Designing a minibinder against a Salmonella dehydrogenase

The target was 3-hydroxy acid dehydrogenase from Salmonella diarizonae.

Target sequence: MNAGRGLPGSLLQSDQSLWASLFELNCLSAMAQMKSAAQVMVERAKRRAGQPLAQDIIILGSIVGRHLSPVNPIYGATKYAVNSLAEALRREVCEHWVRVTLIEPGTVKSEFQEVAGYDAQAFAAYEQQSGPFVTGDDVANFLMFAVSQPPHVHFNNVVIRPTRQVYP

Starting binder sequence: MSRRGRRKRRYIVGLARLPGGLVILNISINDAEEIYEIAEEFRENGIEVEVREVEVDEDDLEELEELLKEIMRRVFR

Structure prediction before any mutation:
């Protein structure tokens, strides 16, 4: 499951009545939380008189925040917005040793697909074509590595994609 | 180099927000007293936080890894 609500349909076919709630959930709420978390972290960094003790904000985005989503372009637009704001935030807080990392997964295998009885035949064919897919454990392994780096080392944007996935 | 018996405690403050996205916060804390102050500051700012203690030594890598896997499994559920 991606880190937000999708909205299928092209721009011309999309149910416009759902656009405001999609942007509220994927963009405005994320922006508010990013701002609030960063404010707390910057204030704490100032109390430490600029000591190089890293704090991390990890934003879980999607690869469709940098590549068109042909079937979900409105959802993709919300991910582009988050990508832009993550970089804006990074620039505002990095002098305070706050690292803002945007993780952009490709296809991630989820428990919901297996438990809910998702069309196993179609999913297995897709996985045979483009898999094995990234798992949550694979993302966690990267996060472990990233947050354990010395304070001055920052991974800005990281795409984590199944090796065989051509697009996005 | 810190002695093995002098453990730094790392408090991982995770934020899981669905469906609007996920913000994962990692705050390195050397003082256990600070963790309650930090958690309260986040909550006062509307950030749902989960506070976990992990040990920083040979065992900390395993505990931290399992915590991050637990968090990511929840995110991609």
């Amino acid at each position: 499951m991606n880190a937000g609500r999708g909205l299928p349909g092209s721009l011309l076919q999309s149910d416009q009545s759902l656009w405001a709630s999609l942007f509220e959930l994927n963009c405005l709420s994320a922006m508010a939380q990013m701002k609030s978390a960063a404010q707390v972290m910057v204030e704490r960094a100032k109390r430490r008189a600029g000591q190089p003790l890293a704090q991390d904000i990890i934003i879980l985005g999607s690869i469709v925040g940098r590549h068109l989503s042909p079937v979900n372009p409105i959802y993709g637009a919300t991910k582009y917005a988050v990508n832009s704001l993550a970089e804006a935030l990074r620039r505002e807080v990095c002098e305070h040793w706050v690292r803002v990392t945007l993780i952009e997964p490709g296809t991630v295998k989820s428990e919901f697909q297996e438990v809910a009885g998702y069309d196993a035949q179609a999913f297995a064919a897709y996985e045979q074509q483009s898999g094995p897919f990234v798992t949550g454990d694979d993302v966690a392994n990267f996060l472990m590595f990233a947050v354990s780096q010395p304070p001055h080392v920052h991974f800005n944007n990281v795409v984590i994609r199944p090796t065989r996935q051509v697009y996005p | 180099m810190s002695r093995r018996g002098r453990r730094k405690r790392r408090y991982i403050v995770g934020l899981a927000r669905l469906p609007g996205g996920l913000v994962i916060l990692n705050i390195s804390i050397n003082d256990a007293e600070e963790i309650y102050e930090i958690a309260e500051e986040f909550r006062e700012n509307g950030i749902e936080v989960e506070v976990r203690e992990v040990e920083v030594d040979e065992d900390d890598l395993e505990e931290l890894e399992e915590l991050l896997k637990e968090i990511m499994r929840r995110v991609f559920r």

All structures and effects described here came from computational assessment of the interface, not from experiment.

1. The starting binder served as the reference, the best design so far. The first candidate made the changes L61→V + L64→Q in its second helix, where both leucines packed against target M144. The calculation strongly disfavored the pair, and no reliable pose emerged. Shortening one leucine and making the other polar probably weakened the hydrophobic cover over M144.

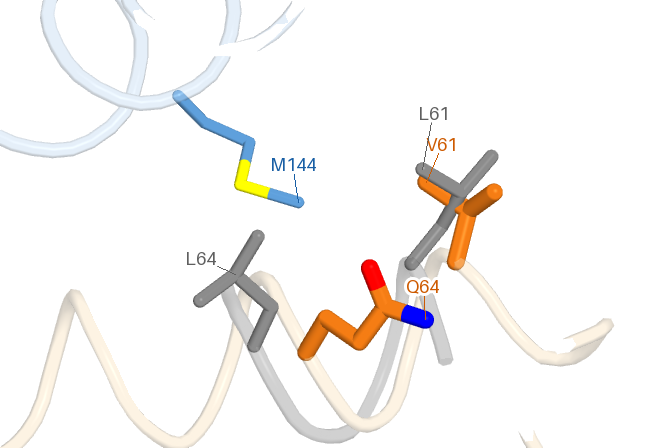
L61→V and L64→Q near target M144, with old side chains in gray, new ones in orange and target residues in blue. Only one of the repeated predictions is pictured each time, with dashes for its possible hydrogen bonds; the text follows the consensus of the predictions, so the two can differ.

2. I24→V + L68→R altered a residue of the binder's second strand resting on target I58 and one of the second helix resting on target L143 and M144. Computed binding fell sharply, so the reference stayed. The model could not place this binder confidently, perhaps because a charged arginine suited that nonpolar patch poorly.

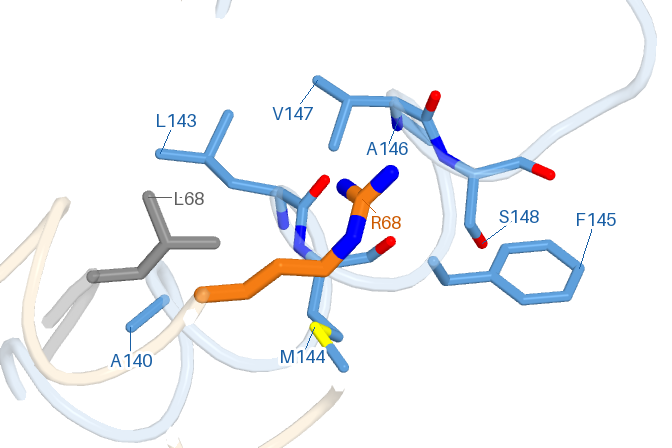
L68→R, overlaid on the earlier pose, near target L143 and M144.

3. In R17→N + L61→F, the first-strand arginine had only grazed target Q33, while the leucine lay against target M144. Computed binding was essentially unchanged, and neither change was kept. N17 hydrogen-bonded to Q33 and F61 still packed on M144, suggesting that position 61 could accept a larger hydrophobic group.

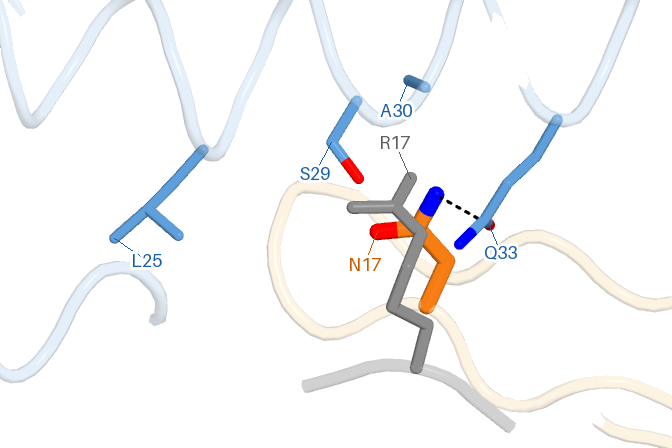
R17→N near target A30 and Q33.

4. R17→Y + I24→V revisited the arginine near target Q33 and the isoleucine on target I58. The calculation showed no real preference, leaving the reference in place. Y17 found no lasting partner, and V24 packed on target M41. Since valine was tolerated here, L68→R became the likelier cause of the loss in candidate 2.

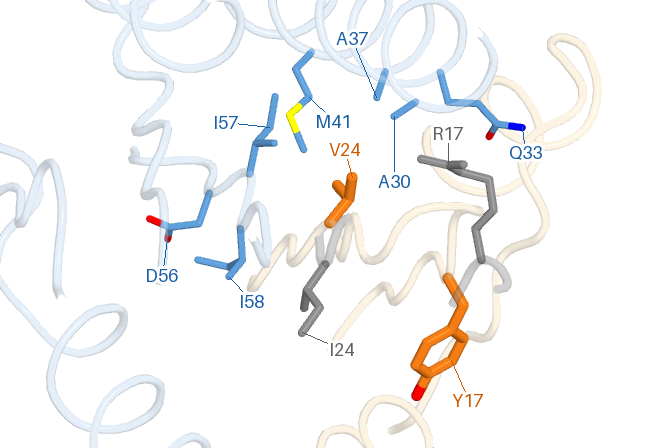
R17→Y and I24→V near target Q33, M41 and I58.

5. G20→A + R77→N changed a loop glycine that brushed target A3, G4, L25 and N26, and the terminal arginine, loosely associated with target M1 and S110 to F112. Predicted affinity held level, and the pair was not adopted. A20 remained marginal, while N77 packed on target E111 and hydrogen-bonded to its backbone, without evident benefit.

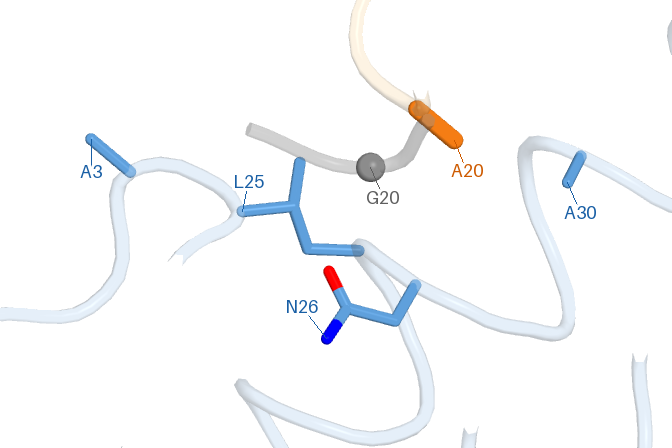
G20→A near target A3, L25 and N26.

6. N26→V + S28→P lay in the second strand, where the asparagine packed on target V147 and the serine scarcely reached target R48. This candidate was a far better predicted binder and became the reference. V26 kept the V147 contact and formed a backbone hydrogen bond with target D56. P28 packed on target L53, A54 and Q55, and its backbone hydrogen-bonded to target R44. Valine favors strands and proline restricts the backbone, so together they may have settled this segment along the target's sheet.

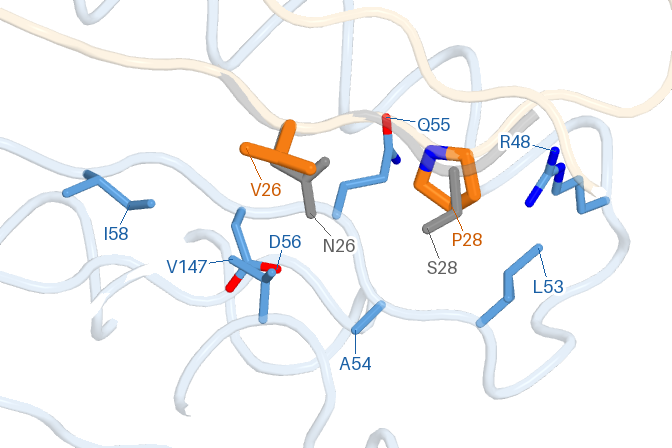
N26→V and S28→P near target L53, A54, Q55, D56 and V147.

7. F42→E + R73→Y replaced a first-helix phenylalanine lying on target A37 and V40 and a second-helix arginine salt-bridged to target D137. The pair was predicted to destabilize the complex greatly and was dropped. E42 made only glancing contact with target Q33, and Y73 hydrogen-bonded to target E111. That bond apparently could not replace the lost hydrophobic packing and charge pairing.

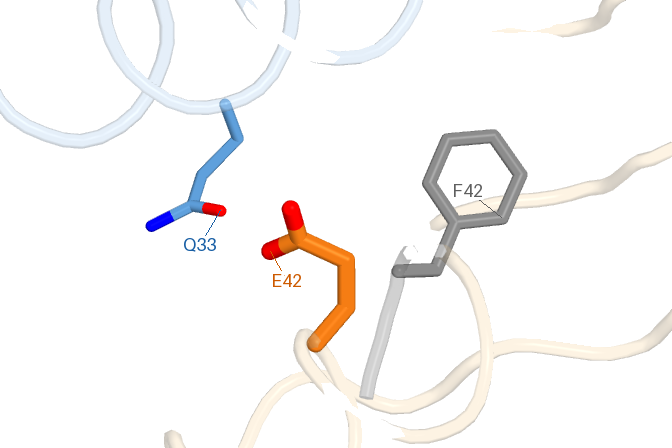
F42→E near target Q33, with the old binder overlaid on the new pose.

8. Next came I24→R + I47→Y. The backbone of I24 paired with target I58, and I47, in a loop, nestled against target S36 and A37. Computed binding went down steeply, and the reference stood. No dependable pose was found. A charge on the pairing strand or a bulky ring against small target residues could each have been responsible.

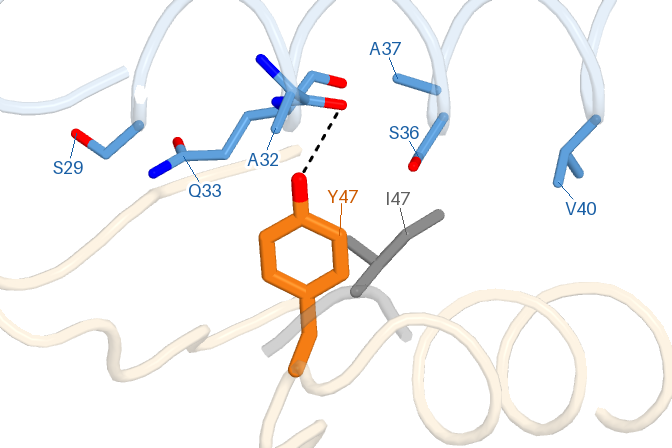
I47→Y near target Q33, S36 and A37.

9. I27→P + E41→K involved a strand isoleucine touching target M41, R44 and Q55, and a first-helix glutamate that packed on target V40 and paired with target R47. The candidate was a poorer predicted binder and was set aside. P27 shifted to target L53, A54 and Q55, and binder L22 lost its backbone bond to target L60. K41 paired with target E43 but sat near the like-charged R47. Both disturbed strand pairing and repulsion plausibly contributed.

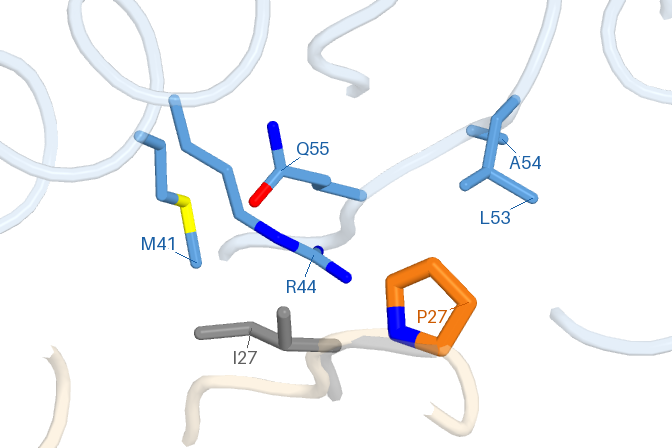
I27→P near target M41, R44, L53, A54 and Q55.

10. In N30→G + F76→Y, the loop asparagine barely reached target R48. The phenylalanine, ending the second helix, packed on target L60, V108, G136 and V139, with a backbone bond to target S110. Computed binding hardly moved, so the reference was retained. G30 had no persistent contact, and Y76 kept only V108 and G136, suggesting that either aromatic ring could serve there.

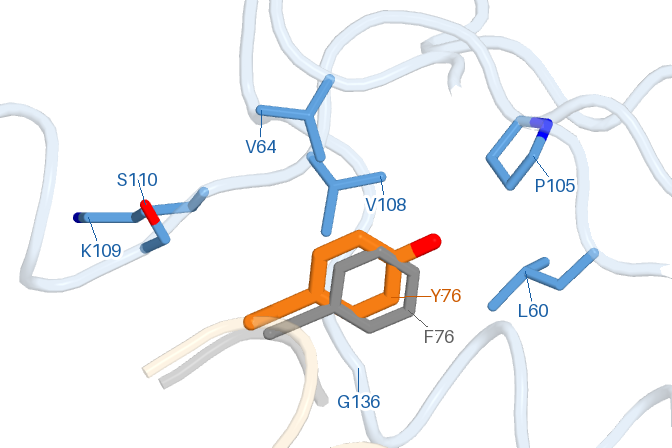
F76→Y near target L60, V108 and G136.

11. L25→Q + I27→S changed two strand residues, the leucine lying on target I57 and the isoleucine on target M41, R44 and Q55. This was expected to reduce affinity substantially and was not kept. Q25 moved to target M41, and S27 hydrogen-bonded to R44 and Q55. These polar contacts seemed poor compensation for giving up hydrophobic side chains between the target's helix and sheet.

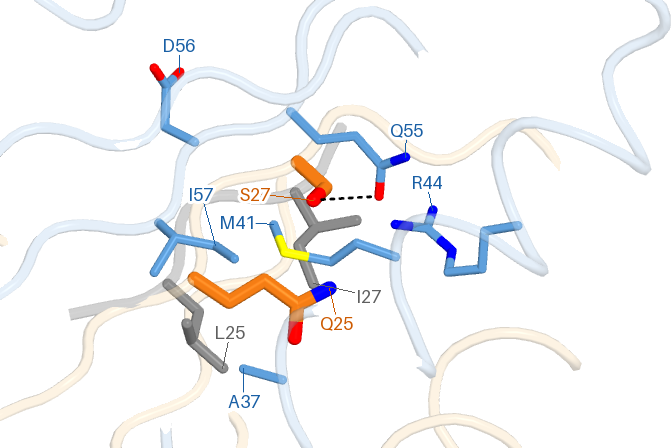
L25→Q and I27→S near target M41, R44, Q55 and I57.

12. L25→R + K69→M again replaced the leucine on target I57, along with a second-helix lysine resting on target D137 and A140. The calculation heavily disfavored it, and the reference remained. R25 turned to target Q55, and binder L22 now paired with target I58, suggesting that the strand had slipped. M69 preserved the lysine's packing, so position 25 was the likelier culprit, although losing a positive charge beside D137 may also have mattered.

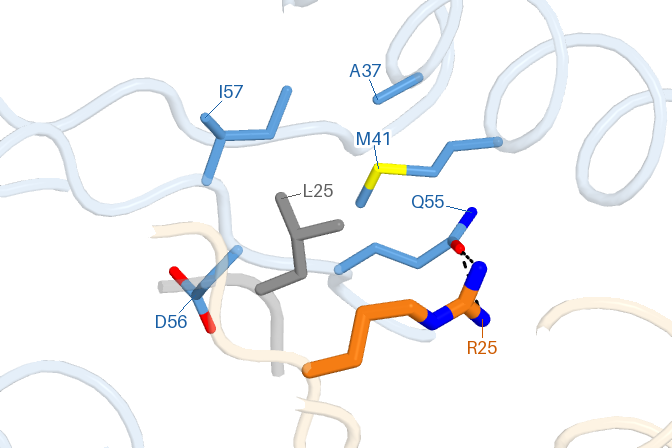
L25→R near target Q55 and I57.

13. E65→H + F76→Y both fell in the second helix. The glutamate packed on target M144, and the phenylalanine on target L60, V108, G136 and V139. Computed binding went up, and both changes entered the reference. H65 kept M144 and added a hydrogen bond to target N141, while Y76 packed on V108 and G136. Because F76→Y had appeared neutral in candidate 10, the histidine probably supplied the gain, though it was never tested alone.

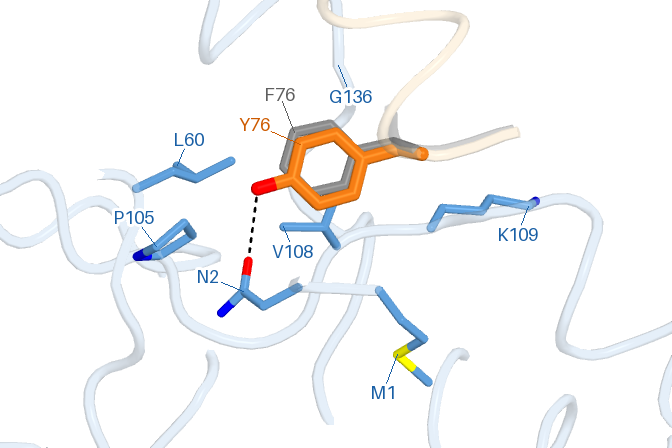
F76→Y near target L60, P105, V108 and G136.

14. P19→T + I27→T changed a loop proline on target L25 and the strand isoleucine on target M41 and Q55. The pair was predicted to destabilize the complex and was discarded. Both threonines kept those partners, and T27 even hydrogen-bonded to Q55, but binder P28 lost its packing on target A54 and Q55. A looser loop or a less hydrophobic position 27 might explain the decline.

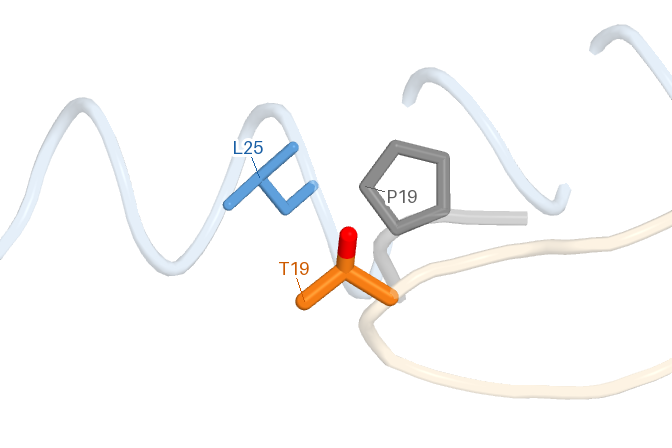
P19→T beside target L25.

15. G21→W + I38→W replaced a strand glycine with no steady target contact and a first-helix isoleucine on target R44. The calculation rated it about equal to the reference, which was kept. W21 reached target M34, I59, G61, K79 and V82, and W38 covered target V40, M41 and R44. However, binder E34 lost its salt bridge to R44 and binder F42 left target A37, so gains and losses may have cancelled.

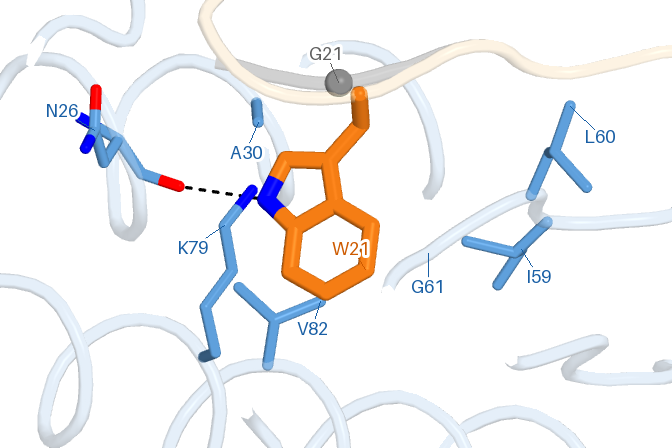
G21→W near target I59, G61, K79 and V82.

16. H65→N + V75→S altered the histidine that contacted target N141 and M144, and a second-helix valine with no stable target partner. Computed binding went down, and neither change was retained. N65 still packed on M144 but lacked the N141 hydrogen bond, while S75 merely brushed target M1 and N2. This fitted a useful role for histidine, although serine could also have weakened the helix.

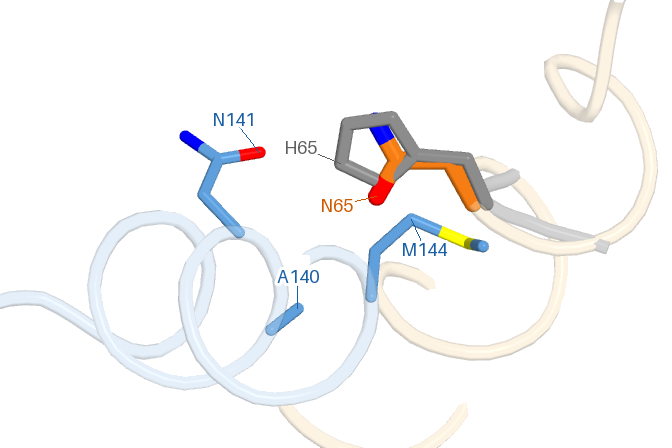
H65→N near target N141 and M144.

17. P19→H + I24→H concerned the proline on target L25 and the isoleucine whose backbone paired with target I58. The candidate was expected to reduce affinity and did not replace the reference. Both contacts survived, and H24 added packing on target L60. Elsewhere, binder L22 lost its packing on L60 and binder V23 left target M34, hinting at a less snug strand. As in candidate 14, losing the rigid proline may have contributed.

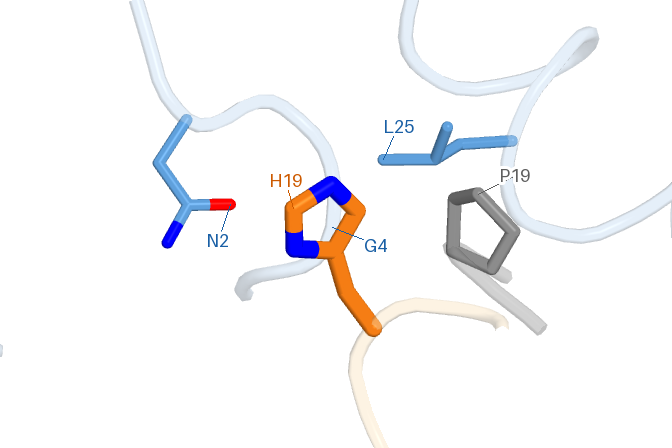
P19→H near target G4 and L25.

18. G20→Q + V23→I replaced the loop glycine, which only skimmed target A3 and G4, and a strand valine on target M34. The calculation favored this candidate, making it the reference. Q20 packed on target G4, R5 and I63, hydrogen-bonded to target G4 and S62, and paired its backbone with S62 and I63. I23 covered target Q33 as well as M34, and binder N45 gained hydrogen bonds to target S36 and Q39. Glutamine probably offered reach and polarity that alanine had lacked in candidate 5, but the isoleucine may share the credit.

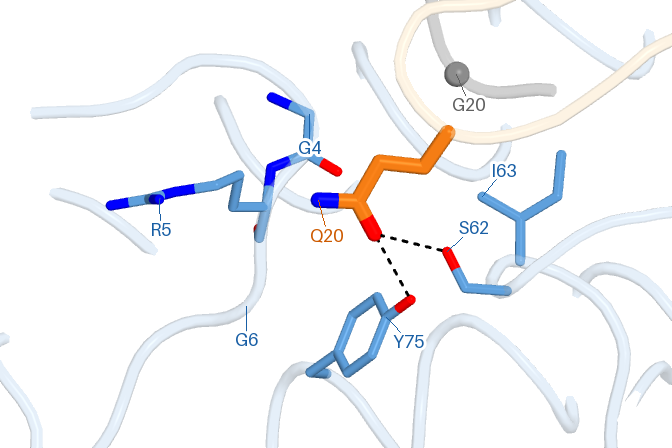
G20→Q near target G4, R5, S62 and I63, with the old binder overlaid on the new pose.

The best design overall was candidate 18, carrying G20→Q + V23→I + N26→V + S28→P + E65→H + F76→Y. It was a far better predicted binder than the start, with a confidently modelled interface.

Final binder sequence: MSRRGRRKRRYIVGLARLPQGLIILVIPINDAEEIYEIAEEFRENGIEVEVREVEVDEDDLEELHELLKEIMRRVYR

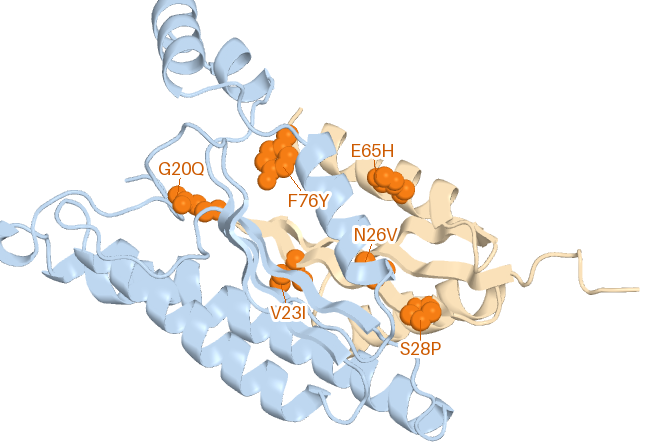
The final complex, with the target in pale blue, the binder in pale orange and side chains differing from the start as orange spheres.

The predictions favored a binder that extended the target's sheet, with the backbones of binder L22, I24 and V26 paired to target L60, I58 and D56. That strand did best with hydrophobic residues at positions 23 to 27, proline at 28, and P19 and Q20 in the preceding loop.

Around the binder's first helix, the calculations favored F42 and I47 against the target's S36, A37 and V40 surface, and acidic E34 and E41 facing target R44, R47 and R48. On the second helix, they favored hydrophobic positions 61, 64, 68 and 72 over the patch around target L143 and M144. These were flanked by binder H65 at target N141, binder R73 at target D137, and an aromatic residue at 76 against target V108.

Because changes came in pairs, individual roles remained inferences. Still, the predictions argued against polar or charged replacements at binder positions 24, 25, 27, 42, 64 and 68, proline at 27, extra bulk at 47, and a positive charge facing target R47. New hydrogen bonds tended to accompany better predicted binding only when the existing packing and strand pairing were largely preserved.